# Redesigning a minibinder against a PAAR repeat-containing protein, one variant at a time

The target is a PAAR repeat-containing protein from Pseudomonadota.

Target sequence: MSDQLVVQGDMIKINPTFGPMIVNAPPVPMQMTVLPNIAGKAICVLGDERLPQIVGTYIKGAFTTPGVGTARVMGLAPNQPQPWLVVGGKPALCKGAQFQVLFLPTVPAVNPVNGVPDVPAPAMGTGVFIATEVGVVAG

Starting binder: MLEDVEIEEYESPFGNIYEFKFKDDDGYVYYAFVRIDDEGKAYPWGAFRKAPGDYIFEELDLDEFNADDLSEEILDRLEEFIN

Computed backbone of the complex, before any changes:
């Protein structure tokens, strides 16, 4: 079974739903730990998905004055690491299914009617790797 | 007994957040988050666990985690970390 590899220039996009919170954050580029191939783009490897920290805002029910937090990839779908394709000593990553994202709120959202702040907690959501063009396929 | 404990601090205008990464004796990997409020009180805030060989984390029930000896050890380790 072939799947598209995650490569230099590809993006992380987080989905907005994190339990009771709705998070808004822009897609961010993948960071790379291995050097680019002379003939092509660097290939993302296991662990690279943990490097980006994504700043986002959130709202939660009546708390519609947005709070702030960070998102990062926590877990991967089983089909994303490719243990039989090793680059720089680590498995390459395929786009695969959705991965898990942790949102860590640091500034609470506020109810604008009564000024009461939310009491937020860390929550899991999901995200995807987005290709910027048709890329290398692992199979 | 907690192994390979790593602690990372995140600054926040409303209090510091501490992330603990550690393993138990069976190889489960944990991420536990402790919040410190403006009064200096520490309390567990979220916890997640991954089985060995898996890539998917499950969220732990915070009430059950807070009653667990693991949460007590984490708070002891935090106290030593910050003085």
């Amino acid at each position: 079974m072939s799947d598209q590899l995650v490569v230099q220039g590809d993006m992380i996009k987080i989905n907005p739903t994190f339990g009771p919170m709705i998070v808004n954050a822009p897609p961010v580029p993948m960071q790379m730990t291995v050097l680019p191939n002379i003939a092509g783009k660097a290939i993302c490897v296991l662990g690279d998905e943990r490097l980006p920290q994504i700043v986002g805002t959130y709202i939660k029910g009546a708390f519609t004055t947005p709070g702030v937090g960070t998102a990062r990839v926590m877990g991967l779908a089983p089909n994303q690491p490719q243990p039989w394709l090793v680059v720089g000593g680590k498995p390459a990553l395929c786009k695969g299914a959705q991965f898990q994202v942790l949102f860590l709120p640091t500034v609470p959202a506020v109810n604008p009617v009564n000024g009461v702040p939310d009491v937020p907690a860390p929550a899991m959501g999901t995200g995807v790797f987005i290709a910027t063009e048709v890329g290398v396929v692992a199979g | 007994m907690l192994e390979d404990v790593e602690i990372e601090e995140y600054e926040s205008p409303f209090g510091n957040i501490y992330e603990f990464k550690f393993k138990d004796d069976d190889g489960y990997v944990y991420y536990a988050f402790v919040r410190i409020d403006d009064e200096g009180k520490a309390y567990p805030w979220g916890a997640f666990r991954k089985a060995p060989g898996d890539y998917i984390f499950e969220e732990l029930d915070l009430d059950e985690f807070n009653a667990d000896d693991l949460s007590e050890e984490i708070l002891d380790r935090l106290e030593e970390f910050i003085n």

All structures and binding effects described here are computed predictions, not measurements.

## 1. I56M

Entry type: variant. Change: I56M in the starting design. Predicted verdict: stabilizing for binding. Position 56 lies in a binder loop. The parent's Ile56 only grazes the target's Leu76, Ala77 and Gln100, whereas Met56 packs against target Ala77, Pro78 and Gln100. The longer, still nonpolar side chain probably reaches this surface better. Met56 is carried forward.

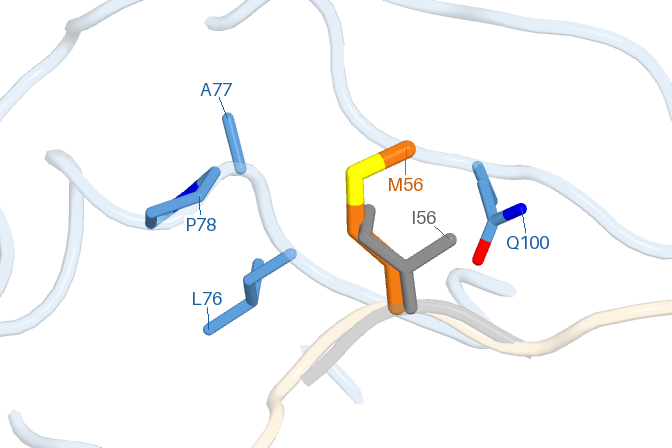
Close-up of I56M, with the old side chain in gray, the new one in orange and target residues Leu76, Ala77, Pro78 and Gln100 in blue. Dashes in these pictures mark polar contacts in a single prediction; some don't hold up in repeat predictions, and the text doesn't count them.

## 2. E19W, F33Y and M56Y

In silico, the affinity of the variant combining E19W, F33Y and M56Y declines sharply relative to the parent. In the parent, Glu19 on strand 2 forms a salt bridge with target Arg72, Phe33 on strand 3 packs on target Leu102, Leu104 and Pro122, and Met56 covers Ala77, Pro78 and Gln100. The model places none of the three new side chains reliably. Tryptophan cannot replace the negative charge of Glu19, which may contribute, but the mutations are not separated. The parent stays.

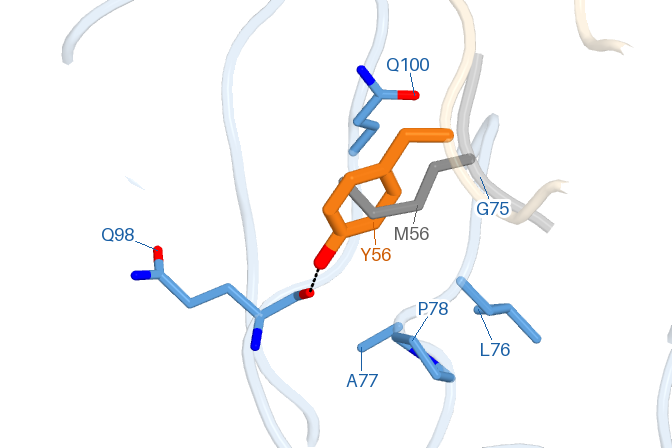
Close-up of M56Y, with target residues Gly75, Leu76, Ala77, Pro78, Gln98 and Gln100.

## 3. R35E and F48K

In simulations of the complex, the variant with R35E and F48K is predicted to bind far less favorably than the parent. Arg35, on strand 3, makes only slight contact with target Val119. Phe48, on strand 4, packs on target Met74, Leu102 and Met124. Neither replacement has a dependable modelled position. A charged lysine suits that nonpolar patch poorly, a likely part of the problem, though R35E also reverses a charge. The parent is unchanged.

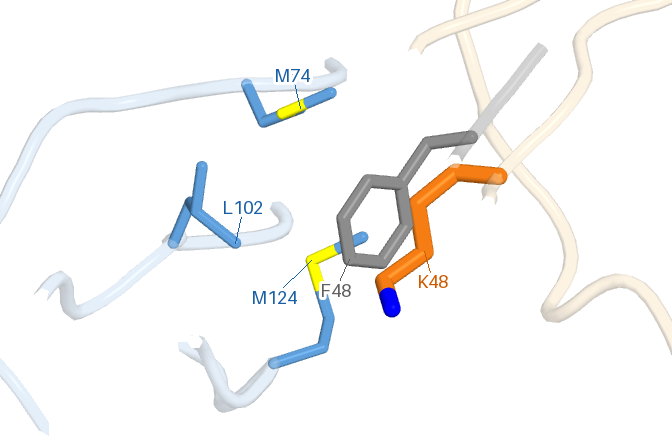
Close-up of F48K, with target residues Met74, Leu102 and Met124.

## 4. W45Q and F48W

The double mutant W45Q and F48W should, by prediction, bind the target more avidly than the parent. Trp45, on strand 4, packs on target Leu104, Pro105, Pro120, Ala121 and Pro122, and its side chain hydrogen-bonds to the backbone of Pro120. Gln45 keeps only Ala121 and Pro122. Nearby, Trp48 gives up Phe48's contact with Met74 but holds Leu102 and Met124 and adds Pro122 and Ala123. The broader aromatic surface at 48 may compensate for what is lost at 45, but the pair was tested only together. Both mutations are carried forward.

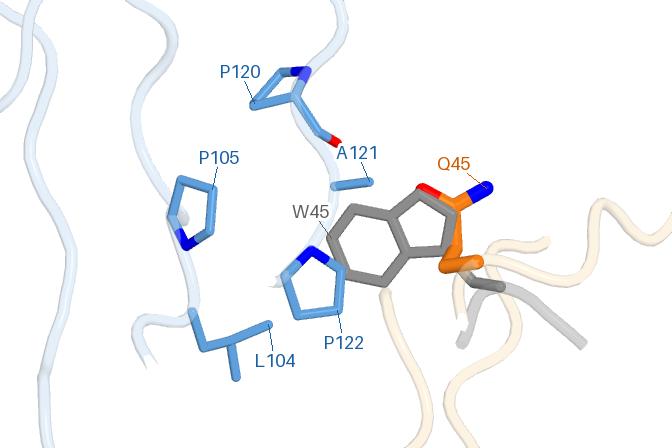
Close-up of W45Q, with target residues Leu104, Pro105, Pro120, Ala121 and Pro122.

## 5. F33T

If the binder undergoes F33T, its complex with the target is predicted to form less readily. The parent's Phe33 packs on target Leu102, Leu104 and Pro122; Thr33 retains only Pro122, and the binder's Trp48 also loses its contact with Ala123. As the only change, this points to position 33 itself: threonine is probably too small to cover the two leucines. Phe33 remains in the parent.

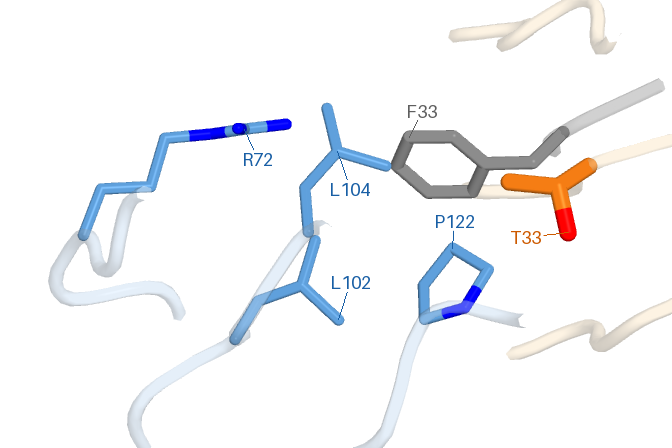
Close-up of F33T, with target residues Arg72, Leu102, Leu104 and Pro122.

## 6. Q45W and M56E

Entry type: variant. Change: Q45W with M56E. Predicted verdict: destabilizing for binding. Restoring Trp45 adds packing on target Pro120 to that on Ala121 and Pro122, so more contact at this position does not rescue the variant. In the loop, Glu56 still lies against Ala77 and Pro78 but loses Gln100. A negative charge gains little from those nonpolar neighbors, which may explain part of the decline, though the two effects cannot be divided. Gln45 and Met56 stay.

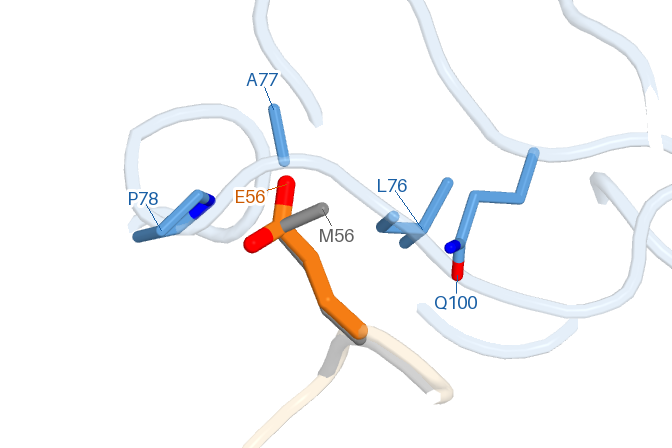
Close-up of M56E, with target residues Leu76, Ala77, Pro78 and Gln100.

## 7. M56H and F57Q

In silico, affinity falls relative to the parent when M56H and F57Q are combined. His56 merely brushes target Leu76 and Gln100, losing Met56's packing on Ala77 and Pro78. At the neighboring loop position, Phe57 packs on target Met74 and Gly75, while its backbone hydrogen-bonds to Gln100. Gln57 keeps that backbone bond, adds a side-chain hydrogen bond to the backbone of Met74, and packs on Met74 and Met124. The new polar contact evidently does not offset the other changes; weaker nonpolar packing at 56 is one plausible reason. The parent stays.

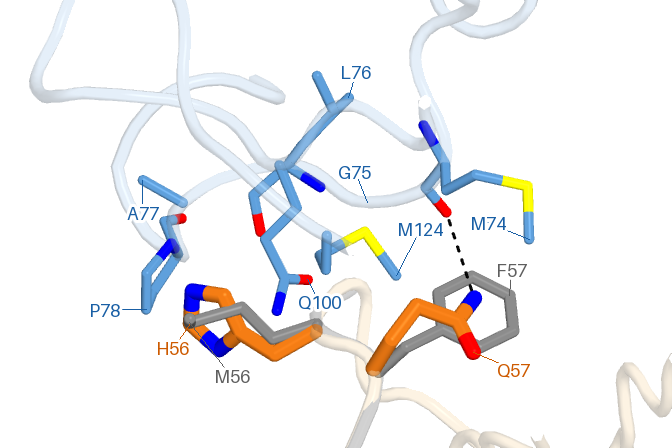
Close-up of M56H and F57Q, with target residues Met74, Gly75, Leu76, Ala77, Pro78, Gln100 and Met124.

## 8. E11S and F33W

In simulations with the target, the variant carrying E11S and F33W is predicted to bind less favorably than the parent. Residue 11, in a loop, makes only marginal contact with target Thr106 before and after. Trp33 keeps Leu102 and Pro122 but loses Leu104, and the binder's Trp48 loses Leu102 and Ala123. The larger ring system at 33 may fit less well beside Trp48, although E11S was present too. Neither mutation is kept.

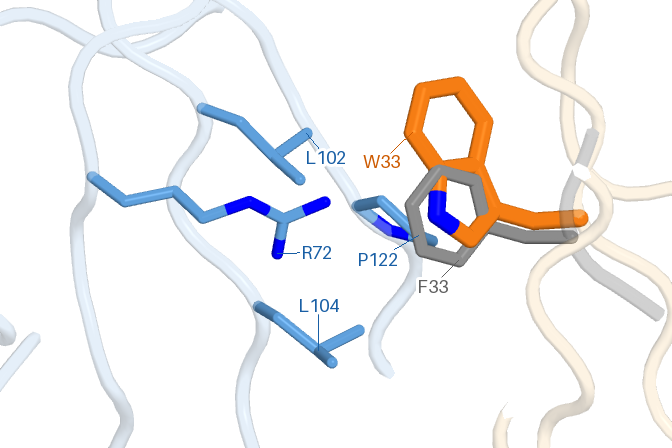
Close-up of F33W, with target residues Arg72, Leu102, Leu104 and Pro122.

## 9. F14I and F33Y

The F14I and F33Y double mutant should bind the target more avidly than the parent, according to the model. Phe14, in a loop, packs on target Pro108; Ile14 packs on both Pro108 and Pro120. Tyr33 preserves Phe33's contacts with Leu102, Leu104 and Pro122. Elsewhere, binder Ser12 gains packing on Thr106 and a side-chain hydrogen bond to its backbone, while Gln45 loses Ala121. Tyrosine keeps the aromatic ring, which fits the retained packing, but the gain belongs to the pair. Both mutations are carried forward.

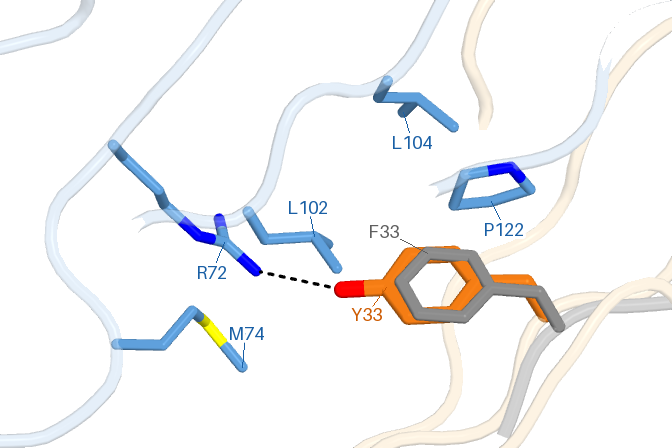
Close-up of F33Y, with target residues Arg72, Met74, Leu102, Leu104 and Pro122.

## 10. P13S, Y31F and I36V

If the binder undergoes P13S, Y31F and I36V together, its complex with the target is expected to form more readily. Pro13, in a loop, lightly touches target Thr106 and Pro108. Ser13 instead hydrogen-bonds to the backbone of Thr106 through both its own backbone and its side chain. On strand 3, Phe31 loses Tyr31's hydrogen bond to target Arg50 but packs on Arg50 and Met74. Residue 36 has no steady target contact in either form. Binder Glu8 also gains a hydrogen bond to Gln53, Glu19 a salt bridge with Arg50, and Tyr33 packing on Met74, while Ile17 loses Leu104. The added polar and charged contacts may outweigh the loss at 31, but no single mutation can claim the gain. All three are carried forward.

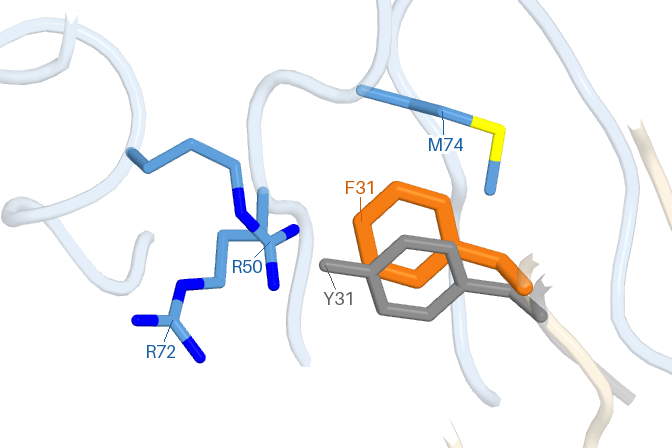
Close-up of Y31F, with target residues Arg50, Arg72 and Met74.

## 11. I14F, Y33F and W48F

Entry type: variant. Change: I14F, Y33F and W48F. Predicted verdict: strongly destabilizing for binding. Phe14 actually broadens its packing, adding target Pro105 and Thr106 to Pro108 and Pro120. Phe33, however, loses Met74 and Leu104 while gaining Pro122, and Phe48 loses Pro122. Binder Glu8 loses its hydrogen bond to Gln53 and salt bridge with Arg72, and Ser12 its bond to the Thr106 backbone. Those polar losses may matter more than the extra packing, but the three mutations remain entangled. The parent stays.

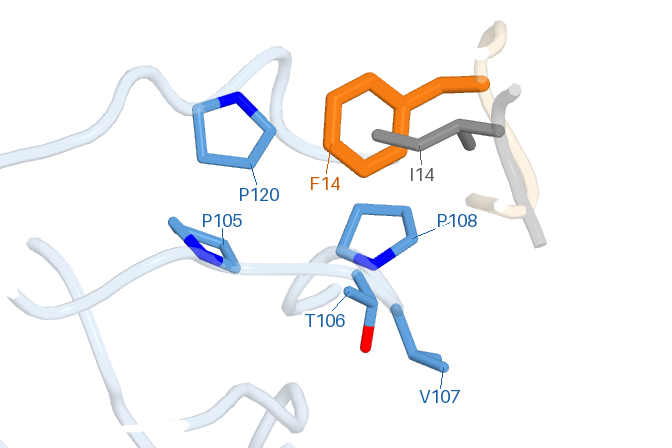
Close-up of I14F, with target residues Pro105, Thr106, Val107, Pro108 and Pro120.

## 12. Y10I and D25E

In silico, the variant with Y10I and D25E shows a large drop in affinity relative to the parent. Tyr10, on strand 1, hydrogen-bonds to target Arg72 and packs on Leu104; Ile10 keeps only the packing. Residue 25, in a loop, has no steady target contact before or after. Glu8 loses its contacts with Gln53 and Arg72, and Glu19 its salt bridge with Arg50. Isoleucine cannot form the side-chain hydrogen bond, so Y10I is the likelier source of trouble, though not an isolated one. The parent is retained.

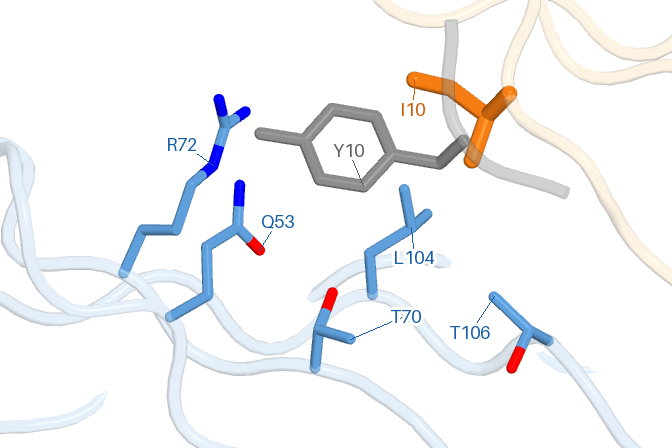
Close-up of Y10I, with target residues Gln53, Thr70, Arg72, Leu104 and Thr106.

## 13. F57D

In simulations of the complex, the F57D variant is predicted to bind less favorably than the parent. Asp57 keeps the backbone hydrogen bond to target Gln100 and gains a side-chain bond to the backbone of Gly75, but loses Phe57's packing on Met74 and Gly75. Contacts from binder Tyr33 to Met74, Trp48 to Pro122 and Tyr55 to Leu46 disappear as well. A small charged group is probably a poor substitute for an aromatic ring beside Met74. Phe57 stays.

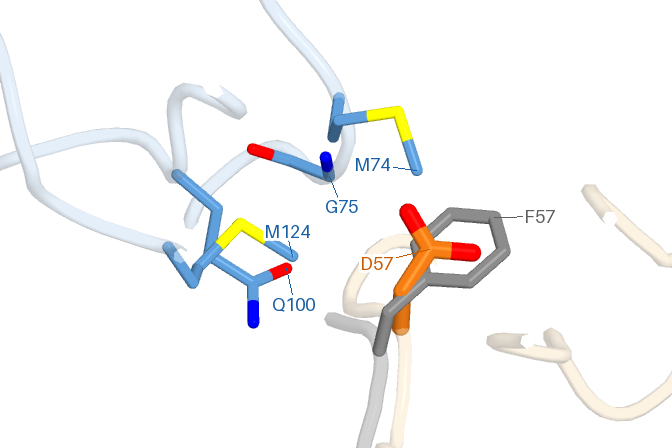
Close-up of F57D, with target residues Met74, Gly75, Gln100 and Met124.

## 14. Y33F

The Y33F mutant should, by prediction, bind the target less avidly than the parent. This mutation stands alone and removes just a hydroxyl group. Phe33 still packs on target Leu102 and Leu104, exchanging Met74 for Pro122. Meanwhile, Glu8 loses its contacts with Gln53 and Arg72, and Glu19 its salt bridge with Arg50. Tyr33 makes no listed hydrogen bond to the target, so the contacts do not directly explain why the hydroxyl helps. Tyr33 stays.

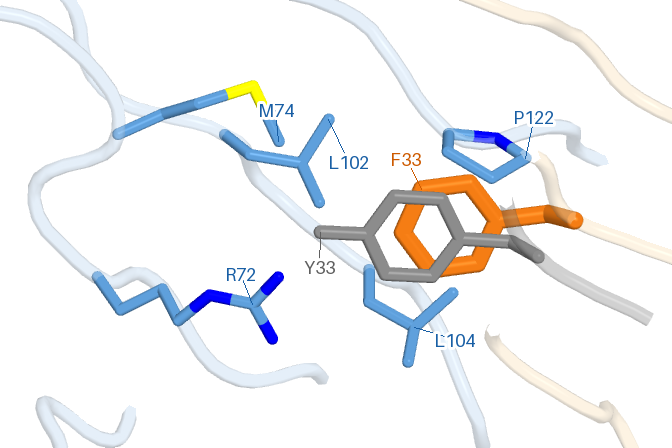
Close-up of Y33F, with target residues Arg72, Met74, Leu102, Leu104 and Pro122.

## 15. Q45M, W48P and M56L

If the binder undergoes Q45M, W48P and M56L, its complex is predicted to form much less readily. The parent's Gln45 packs on target Pro122, Trp48 on Met74, Leu102, Pro122 and Met124, and Met56 on Pro78 and Gln100. None of the replacements settles into a trustworthy modelled position. Proline lacks tryptophan's broad aromatic surface, a plausible contributor, but the individual effects are unresolved. The parent stays.

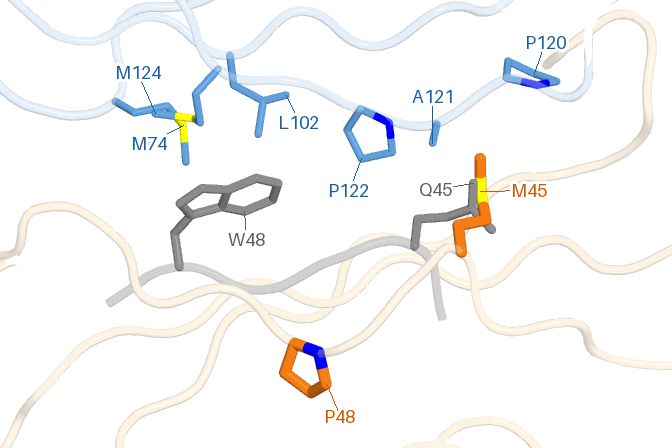
Close-up of Q45M and W48P, with target residues Met74, Leu102, Pro120, Ala121, Pro122 and Met124.

## 16. F57L

Entry type: variant. Change: F57L. Predicted verdict: destabilizing for binding. Leu57 retains packing on target Met74 and the backbone hydrogen bond to Gln100, but loses Gly75. Binder Tyr33 and Trp48 both lose Met74, and Glu19 loses Arg50. Since leucine is also nonpolar, the result suggests that the size or aromaticity of Phe57 matters, not just its greasiness. Phe57 remains.

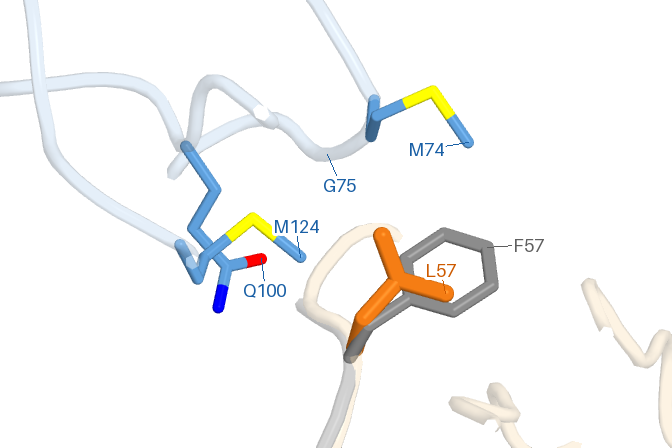
Close-up of F57L, with target residues Met74, Gly75, Gln100 and Met124.

## 17. Y10I and W48F

In silico, affinity declines relative to the parent when Y10I and W48F are combined. Ile10 lightly touches target Thr70, Leu104 and Thr106, without Tyr10's hydrogen bond to Arg72. Phe48 keeps Met74, Leu102 and Met124 but loses Pro122. Less polar contact at 10 and a smaller aromatic surface at 48 could both contribute. Neither mutation is adopted.

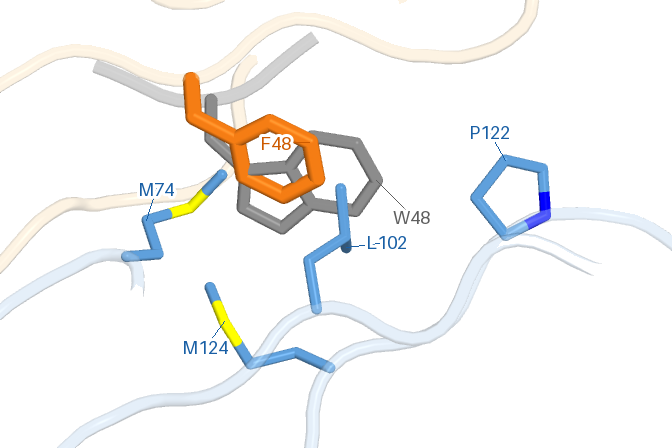
Close-up of W48F, with target residues Met74, Leu102, Pro122 and Met124.

## The resulting design

The best design is the parent established by P13S, Y31F and I36V. It also carries F14I, F33Y, W45Q, F48W and I56M, and its predicted binding is far better than the starting design's.

Final binder: MLEDVEIEEYESSIGNIYEFKFKDDDGYVYFAYVRVDDEGKAYPQGAWRKAPGDYMFEELDLDEFNADDLSEEILDRLEEFIN

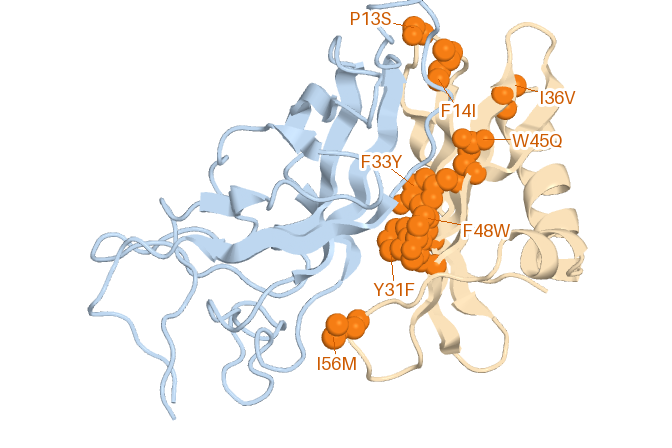
The whole final complex, with the target in pale blue, the binder in pale orange and the side chains that differ from the start as orange spheres.

## What this target wants from a binder

The predictions favor an aromatic core facing the target's Met74, Leu102, Leu104, Pro122 and Met124. Position 33 favors tyrosine in the final setting, where a change to phenylalanine alone is worse; threonine alone is worse than phenylalanine, and tryptophan loses alongside E11S. Position 57 favors phenylalanine, since leucine and aspartate each weaken predicted binding alone. Tryptophan is the best-supported choice at 48, though it arrived with W45Q, and its replacements were tested only in combinations.

At the loop edge, Met56 beats isoleucine in a direct comparison. Tyrosine, glutamate, histidine and leucine there all appear in losing combinations, so their own effects are less certain. Gln45 is acceptable beside Trp48, even with fewer contacts than tryptophan.

Around this core, polar groups have specific partners. Tyr10 is worth keeping for target Arg72, as both combinations containing Y10I lose. Glu8 and Glu19 offer negative charge to Arg72 and Arg50, and Ser12 and Ser13 hydrogen-bond to the backbone of Thr106. Ile14, Ser13 and Phe31 all belong to improved combinations, but none has been proven alone.

What the predictions advise against is trading the aromatics at 33 and 57 for smaller side chains, or placing a charge at 57. Charges at 48 and 56 also look unwise, with the caution that they were tested only alongside other mutations. Finally, added contacts are not a goal in themselves: several losing variants gained some.